Antibody Fv variants against a YdhG-like domain-containing protein

The target is a YdhG-like domain-containing protein, and the sequence used here may be just one domain of it. The site spans a helix near the N-terminus, several strands and the adjoining loops.

Target sequence: MPEPSRAMGERLHAIIKASAPGLTPKVWYGMPAYARDGKVVCFFRGAEKFEERYMTLGFTQDANLDKGRLWPTSFALEELTAAEEAKISALVKKAVR

Starting Fv: VH: QVQLQESGPGLVKPSETLSLTCTVSGFISVFSFWHWVRQAPGKGLEWLGVILYDGTAFYNTPFTSRLTISVDTSKNQFSLKLSSVTAADTAVYYCARQYGQAIDHWGQGTLVTVSS VL: EIVLTQSPDFQSVTPKEKVTITCRASQSSDDPLHWYQQKPDQSPKLLIKHVSELASGIPSRFSGSGSGTDFTLTINSLEAEDAATYYCQQDDDDIWTFGQGTKLEIK

Here is the predicted structure of the unmutated complex.
């Protein structure tokens, strides 16, 4: 399917592996996912498979992103620029603390 | 249209290594997962393993000591090596693509016979 | 690890009959169950995904249902081309299991 989504997925994989080398890749609900001690921490899915206009980067309850009683766990990603890559790296590093 | 094609020797001697390659028309990406499944003559489907884009693999428990699956994304190929084969390993070997939670494309299969 | 047990192993069927095939999992899984069809001398193909969703191009006479450990594939008004072996499949933590298969033959 579309080249931009494929390239973005490859780059996301690289960012996650570099930011959290202790996470192990796996398949989770048909999506690329990244787990610690068998628990998925984050995942992403392509826009095409889900008929959406953006790629989704998501975090589970096992990601250490808790802040108050409401915090984001799902992010829309339209394009990966250096700014977006830095934000994602920071999120992933925080999630695995 | 995704197509998968198995290739490799159709005859392997006992105690040797069975080696197959699956060539994918298109590309291997992080969003697809690549399976080997076999079927002994007159028997059912037996899952062997799956490999992810980065080479991370999961194997069916009986095969963990004999089976290696590998991927070469630059050639759009993934491969199977099964060591120390016996007649029990005679089967049709299928490669297959998982996109989403199920296999959506299967290769045509290649018969491998283990015989002296 | 999940073991999938199908019933029956074999059934001789008459066209236009309703046919039911069951699949029982040894334990419940969070991952959905899928069904594949394999006609004689052909590769398997996806029939039903996510328990009840027909794959592209599959006729509406096929349906799936079930939950937990008990799943059913139904053919409402069998046609001769449906003579095939049917496999259920489920995944548990990246380890896949197929049922042993159910072979349907036309009387």

Residues are numbered sequentially along each chain, without an antibody numbering scheme. On the target, the helix presents R6, G9, E10 and H13. The strands contribute P25, K26, V27, M31, P32, F44, R45 and M55, and the loops add M1, Y29, G30, G46 and K49.

All structures and outcomes here are computed predictions, and none has been confirmed by experiment. Each mutant is built on and compared with the template, meaning the best design so far, which at first is the starting Fv.

Following heavy-chain V30K, predicted binding is reduced. In the template, this CDR-H1 valine lies against target G9, H13 and F44, where helix meets strand. The mutant cannot be placed reliably on the target, so its contacts are unknown, but a long, charged lysine probably fits poorly in a spot that holds a compact hydrophobic group.

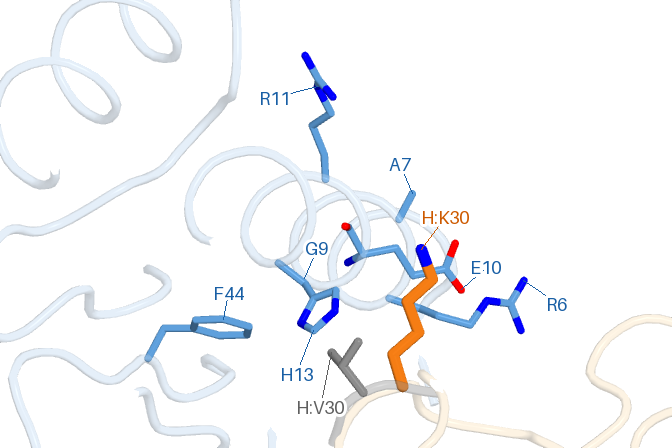
Heavy-chain V30K is laid onto the template's pose near target G9, H13 and F44, with the old side chain gray, the new one orange and target residues blue. Throughout, dashed lines are the polar contacts of just the one model drawn; a bond that most other predictions lack is treated as absent in the text.

Heavy-chain S29D with light-chain D31E is predicted to enhance affinity, and this mutant becomes the template. The CDR-H1 aspartate rests against target R6 as the serine did, and its charge may suit the arginine, although no salt bridge appears. In CDR-L1, the old aspartate only grazes target Y29, while the longer glutamate lies against it and hydrogen bonds to its backbone. Either swap could account for the gain.

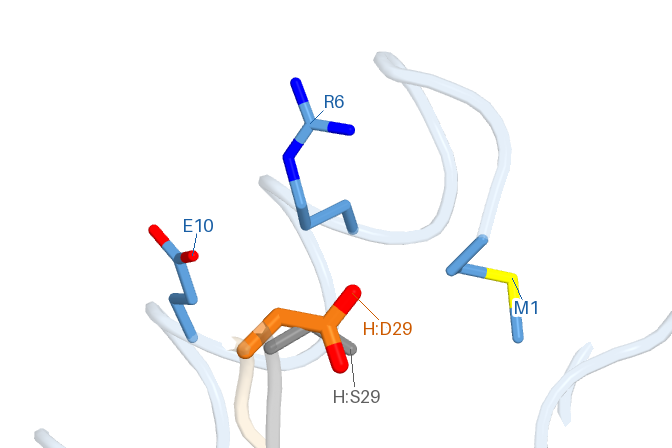
Heavy-chain S29D is shown with target M1, R6 and E10.

Summed up briefly, the prediction for heavy-chain F31T with Q101W is much worse. The template's F31 reaches widely across the site, touching target M1, G9, P32, F44, R45, G46 and M55, while Q101 in CDR-H3 meets target Y29. No dependable complex emerges for the mutant. Threonine is probably too small and polar to stand in for the ring, though the bulky tryptophan may also interfere.

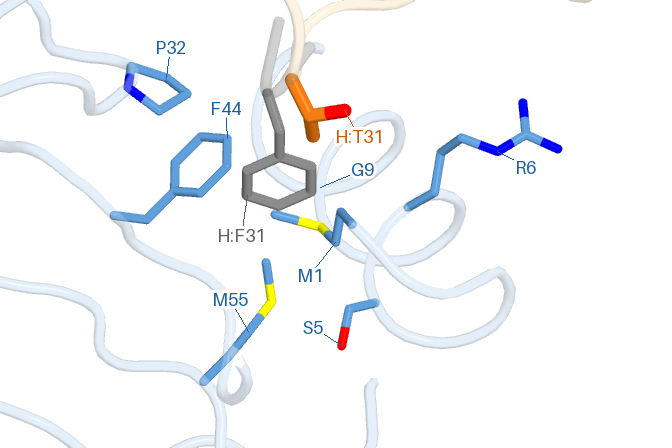
Heavy-chain F31T is shown with target M1, G9, P32, F44 and M55.

Binding after heavy-chain T56L is, by prediction, greatly reduced. This CDR-H2 threonine only brushes target P25, and the leucine mutant has no trustworthy placement. So marginal a contact does not explain so large a loss.

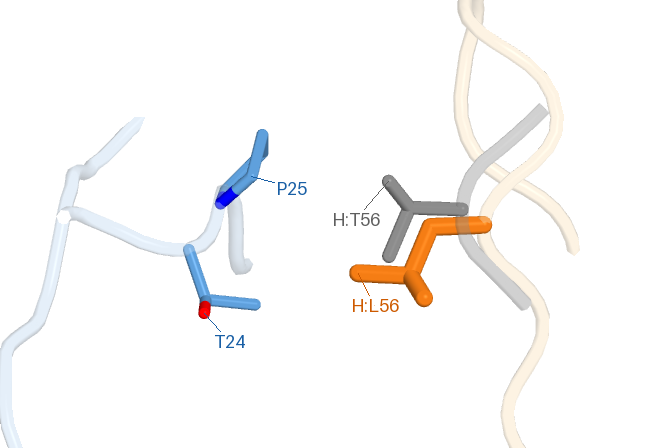
Heavy-chain T56L is shown with target T24 and P25.

Following heavy-chain F31L and L52F, modelled binding falls sharply. The first swap removes the ring that covers target P32 and F44. The second puts a ring into CDR-H2, where leucine fits along target P25, K26 and V27. The mutant's position on the target is uncertain, so lost packing at one position and crowding at the other are both possible causes.

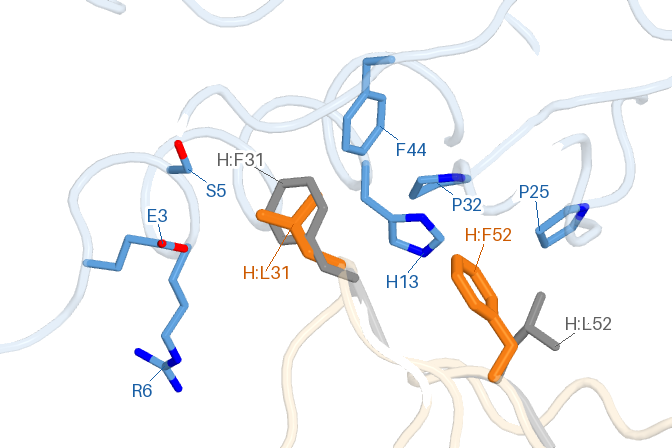
Heavy-chain F31L and L52F are shown with target H13, P25, P32 and F44.

In the modelled complex, heavy-chain F58Y is an affinity-enhancing swap, and it is carried into the template. The CDR-H2 ring still lies against target K26, and its new hydroxyl hydrogen bonds to the backbone of target P25. That bond is the likely source of the gain, since it adds a polar contact while preserving the ring's packing. The mutant comes out ahead even though heavy-chain D54 loses a salt bridge to target K17.

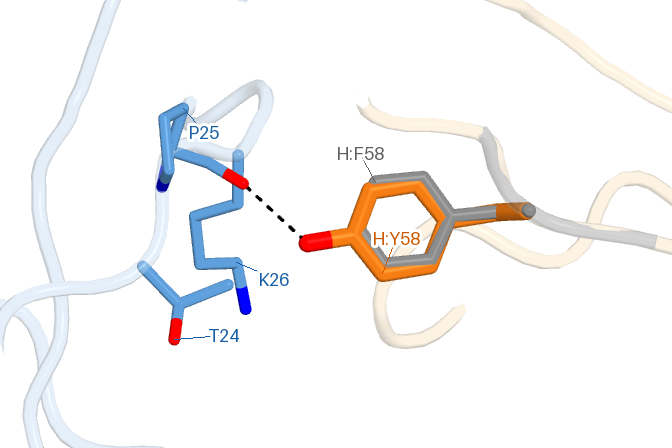
Heavy-chain F58Y is shown with target T24, P25 and K26.

In a word, the computed result for heavy-chain T56I with Y99L is worse. Isoleucine makes fuller contact with target P25 than threonine does, and the salt bridge from heavy-chain D54 to target K17 returns. In CDR-H3, however, the tyrosine leans on target M1, whereas leucine finds no lasting partner. That loss may outweigh the gains, or position 56 may disfavor larger hydrophobic groups, as T56L also suggests.

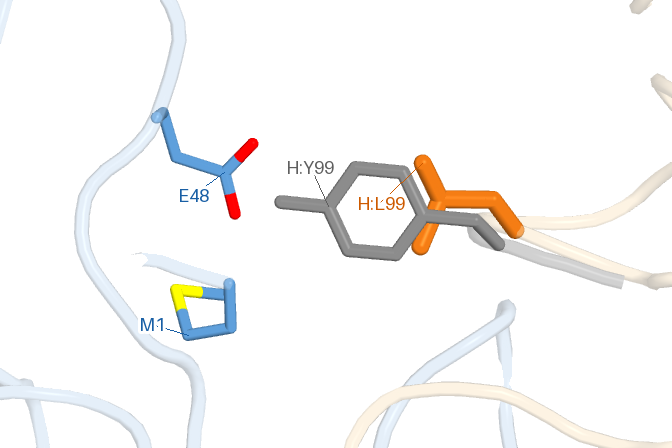
Heavy-chain Y99L is shown with target M1 and E48.

Binding after heavy-chain Y58L and G100E is expected to be far weaker. Leucine has neither the ring that lies on target K26 nor the hydroxyl that bonds to target P25. The CDR-H3 glycine just reaches target G30 and K49, and there may be no room for a glutamate despite the nearby positive charge. Both explanations are inferred from the template, because the mutant yields no reliable arrangement.

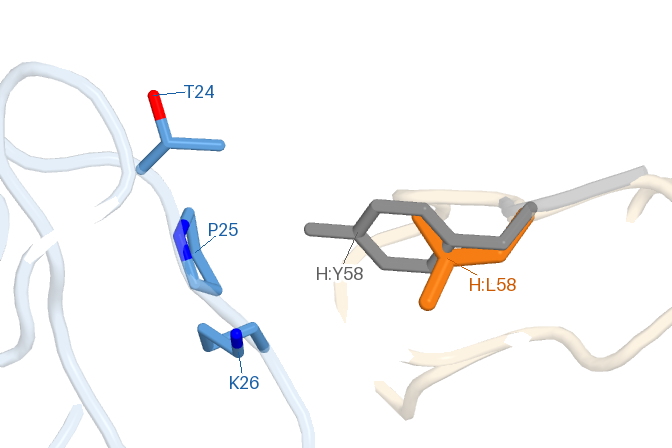
Heavy-chain Y58L is shown with target T24, P25 and K26.

Following heavy-chain Y99R, predicted binding is reduced. Arginine keeps the tyrosine's contact with target M1, and light-chain K49 is no longer close to the similarly charged target K49, so the contacts offer no clear reason for the drop. An aromatic ring may simply fit here better than either arginine or leucine.

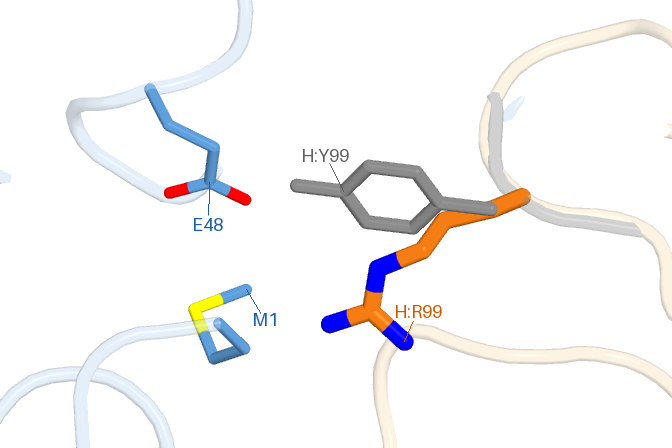
Heavy-chain Y99R is shown with target M1 and E48.

Light-chain D30E with D94N is computed to enhance affinity, and both swaps join the template. In CDR-L1, the aspartate hardly reaches target Y29, but glutamate, one carbon longer, hydrogen bonds to it. In CDR-L3, asparagine gives up the salt bridge to target K26 while still lying against that lysine and bonding to the backbone of target V27. It also gains packing against V27, as does light-chain W96. A closer fit may repay the lost charge pair, but the effects of the two swaps cannot be separated.

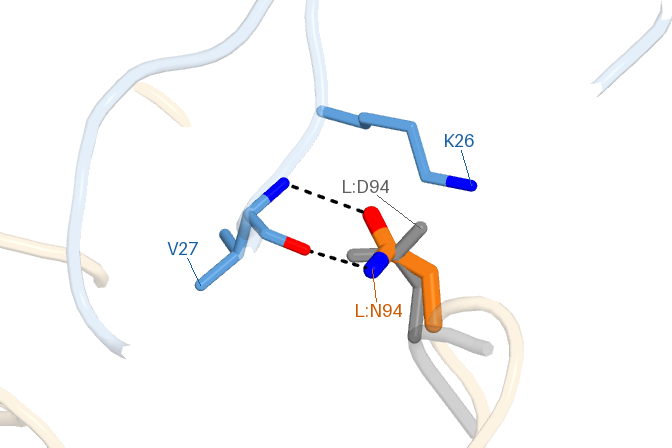
Light-chain D94N is shown with target K26 and V27.

The one-word prediction for heavy-chain F27E with light-chain N94D is worse. In CDR-H1, glutamate touches target R6 as phenylalanine does, but offers the arginine no flat aromatic face. The light-chain aspartate regains its salt bridge to target K26 while losing both its packing and its backbone hydrogen bond at target V27. Light-chain W96 also parts from V27, and heavy-chain F33 from target M31. The restored salt bridge seems not to cover these losses, whichever swap causes them.

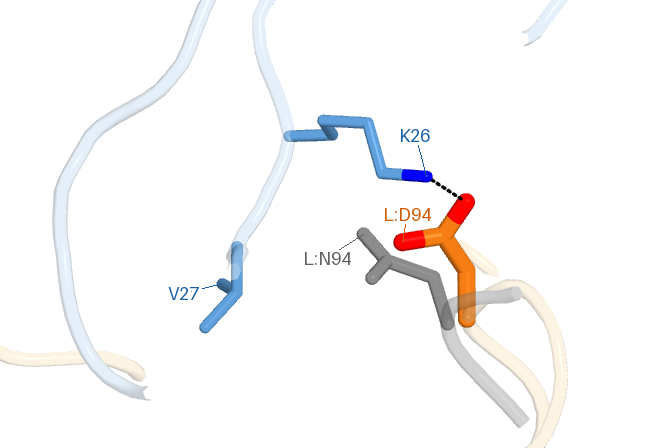
Light-chain N94D is shown with target K26 and V27.

Binding after heavy-chain V30A and F31L is, as modelled, greatly reduced. Valine sits firmly against target G9, H13, P32 and F44, whereas alanine only skims G9, E10, P32 and F44. Leucine keeps much of the phenylalanine's footprint and adds target S5, but no longer reaches G9 or M55. Shrinking both neighbors probably leaves this largely nonpolar patch underfilled.

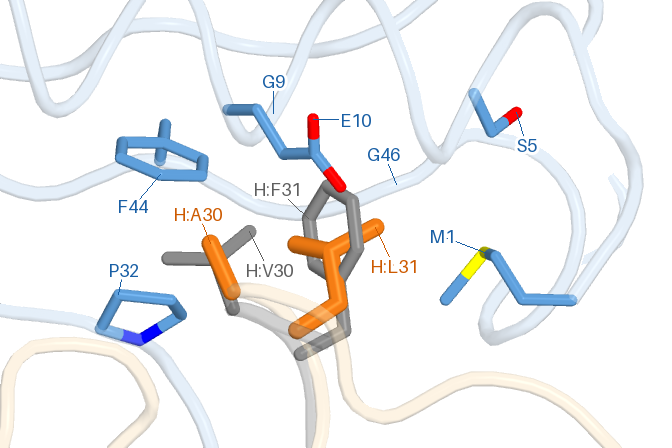
Heavy-chain V30A and F31L are shown with target S5, G9, E10, P32 and F44.

Following heavy-chain Y53W and light-chain N94D, computed binding drops steeply. The CDR-H2 tryptophan keeps the tyrosine's contact with target E10 and extends to H13. The aspartate pairs with target K26 and this time retains the backbone bond to target V27, but both it and light-chain W96 again lose their packing on that valine. A looser fit there and an oversized ring by the helix could each contribute, though the contacts do not account for the size of the drop.

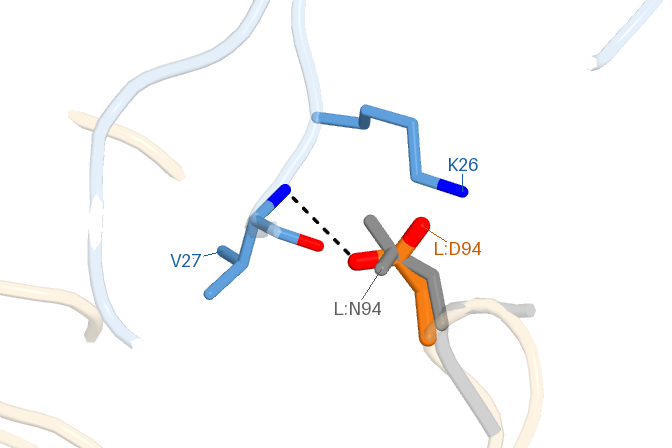
Light-chain N94D is shown beside target K26 and V27.

Heavy-chain F33L is predicted to be a strongly affinity-reducing swap. This CDR-H1 phenylalanine lies across target V27, G30, M31 and P32, where the chain turns from one strand into the next. With leucine, no well-defined complex is obtained. Because the swap is made alone, the loss belongs to this position, and the likely reason is that a branched aliphatic group cannot cover the turn as a flat ring does.

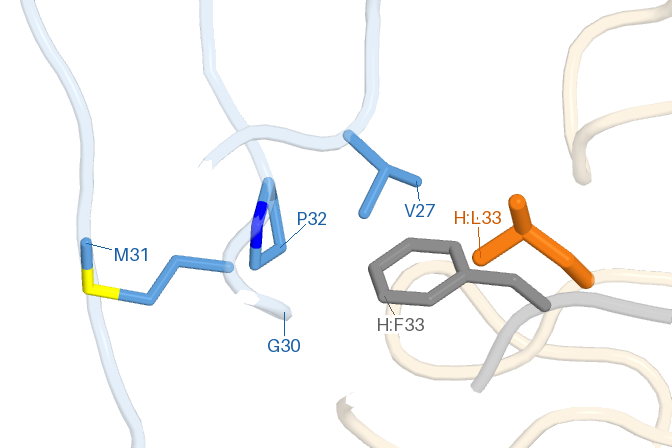
Heavy-chain F33L is shown with target V27, G30, M31 and P32.

Put in a word, heavy-chain F27M with D54Y is modelled as worse. Methionine takes over the contact with target R6, and the CDR-H2 tyrosine takes over the one with target H13. Nearby, heavy-chain V30 picks up target E10 and loses P32. That shift away from a nonpolar partner may matter, as may the missing ring beside the arginine, and neither swap can be singled out.

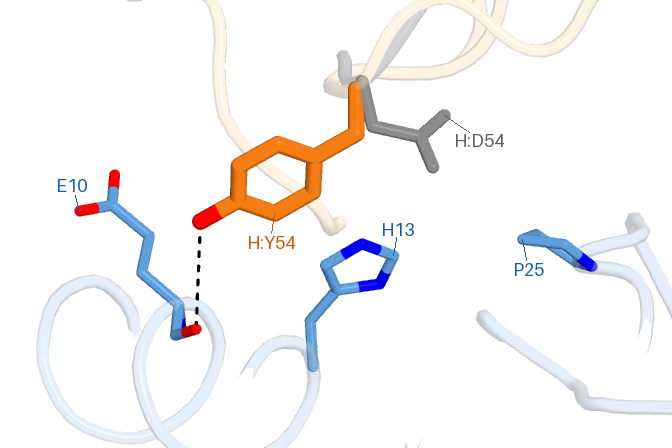
Heavy-chain D54Y is shown with target E10, H13 and P25.

Binding after heavy-chain L52W and light-chain K49I is expected to be reduced. The light-chain swap, in the framework, removes a positive charge near target K49, and the isoleucine makes no consistent contact. The tryptophan keeps target P25 but trades the leucine's contacts with K26 and V27 for H13 and P32. CDR-H1 contacts shift too: heavy-chain V30 exchanges target P32 for E10, heavy-chain F31 exchanges target M1 and G9 for S5, and heavy-chain F27 gains target P2. The large ring may be displacing its neighbors, at a cost greater than any relief from repulsion.

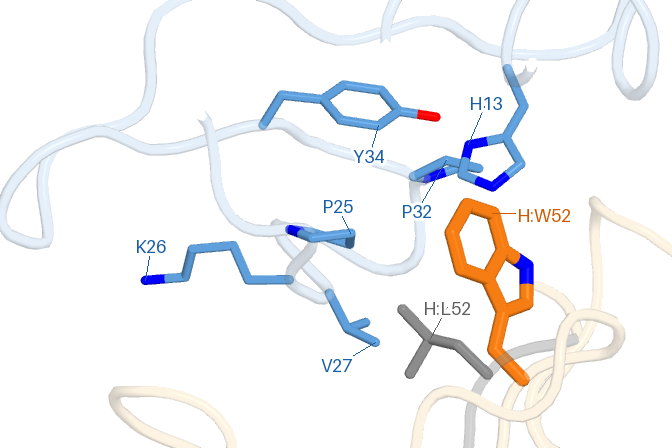
Heavy-chain L52W is shown with target H13, P25, K26, V27 and P32.

Following light-chain D93N, predicted binding is essentially unaltered, and the template keeps its aspartate. The swap reduces a CDR-L3 salt bridge with target K26 to a glancing contact. This charge pair appears to add little, perhaps because water competes well for both partners.

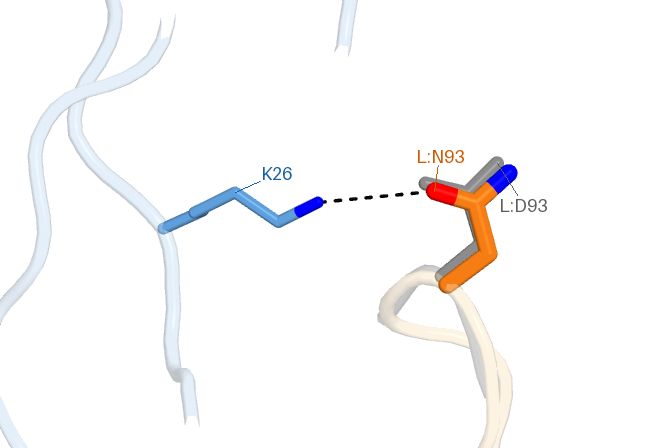
Light-chain D93N is shown with target K26.

The best design overall carries heavy-chain S29D and F58Y with light-chain D30E, D31E and D94N. It is predicted to bind far better than the starting Fv, and its interface is modelled with confidence.

Final Fv: VH: QVQLQESGPGLVKPSETLSLTCTVSGFIDVFSFWHWVRQAPGKGLEWLGVILYDGTAYYNTPFTSRLTISVDTSKNQFSLKLSSVTAADTAVYYCARQYGQAIDHWGQGTLVTVSS VL: EIVLTQSPDFQSVTPKEKVTITCRASQSSEEPLHWYQQKPDQSPKLLIKHVSELASGIPSRFSGSGSGTDFTLTINSLEAEDAATYYCQQDDDNIWTFGQGTKLEIK

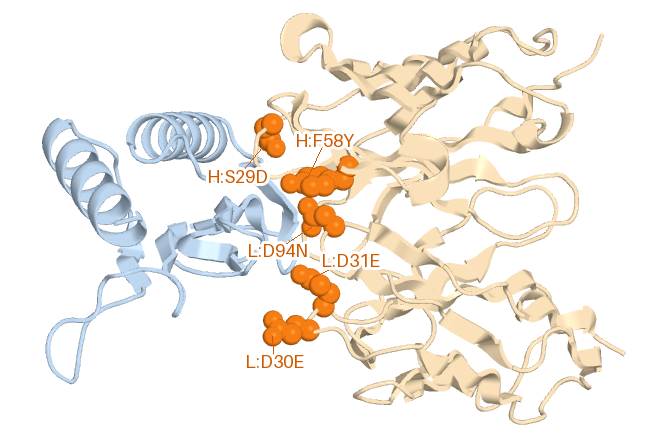
The whole final complex is shown with the target pale blue, the binder pale orange and the side chains that differ from the start as orange spheres.

For this target, the predictions favor a closely fitted hydrophobic center on the heavy chain: a compact V30 and an aromatic F31 over target G9, P32 and F44, an aromatic F33 across the turn from target V27 to P32, and a medium-sized L52 along target P25 to V27. Single swaps support V30 and F33, while the case for F31 and L52 rests on paired ones.

Around that center, they favor side chains that can reach hydrogen bond partners, often on the target's backbone. Heavy-chain Y58 at target P25 is the clearest example. Light-chain E30 and E31 at target Y29, light-chain N94 at target V27 and an acidic heavy-chain D29 beside target R6 are each favored as part of a pair. Salt bridges to target K17 and K26 appear to matter less.

The predictions argue against lysine at heavy-chain position 30, leucine at 56 and arginine at 99. They also disfavor designs that replace the rings at heavy-chain 31 or 33 with smaller side chains and, less certainly, those that put larger aromatics at heavy-chain 52 to 54.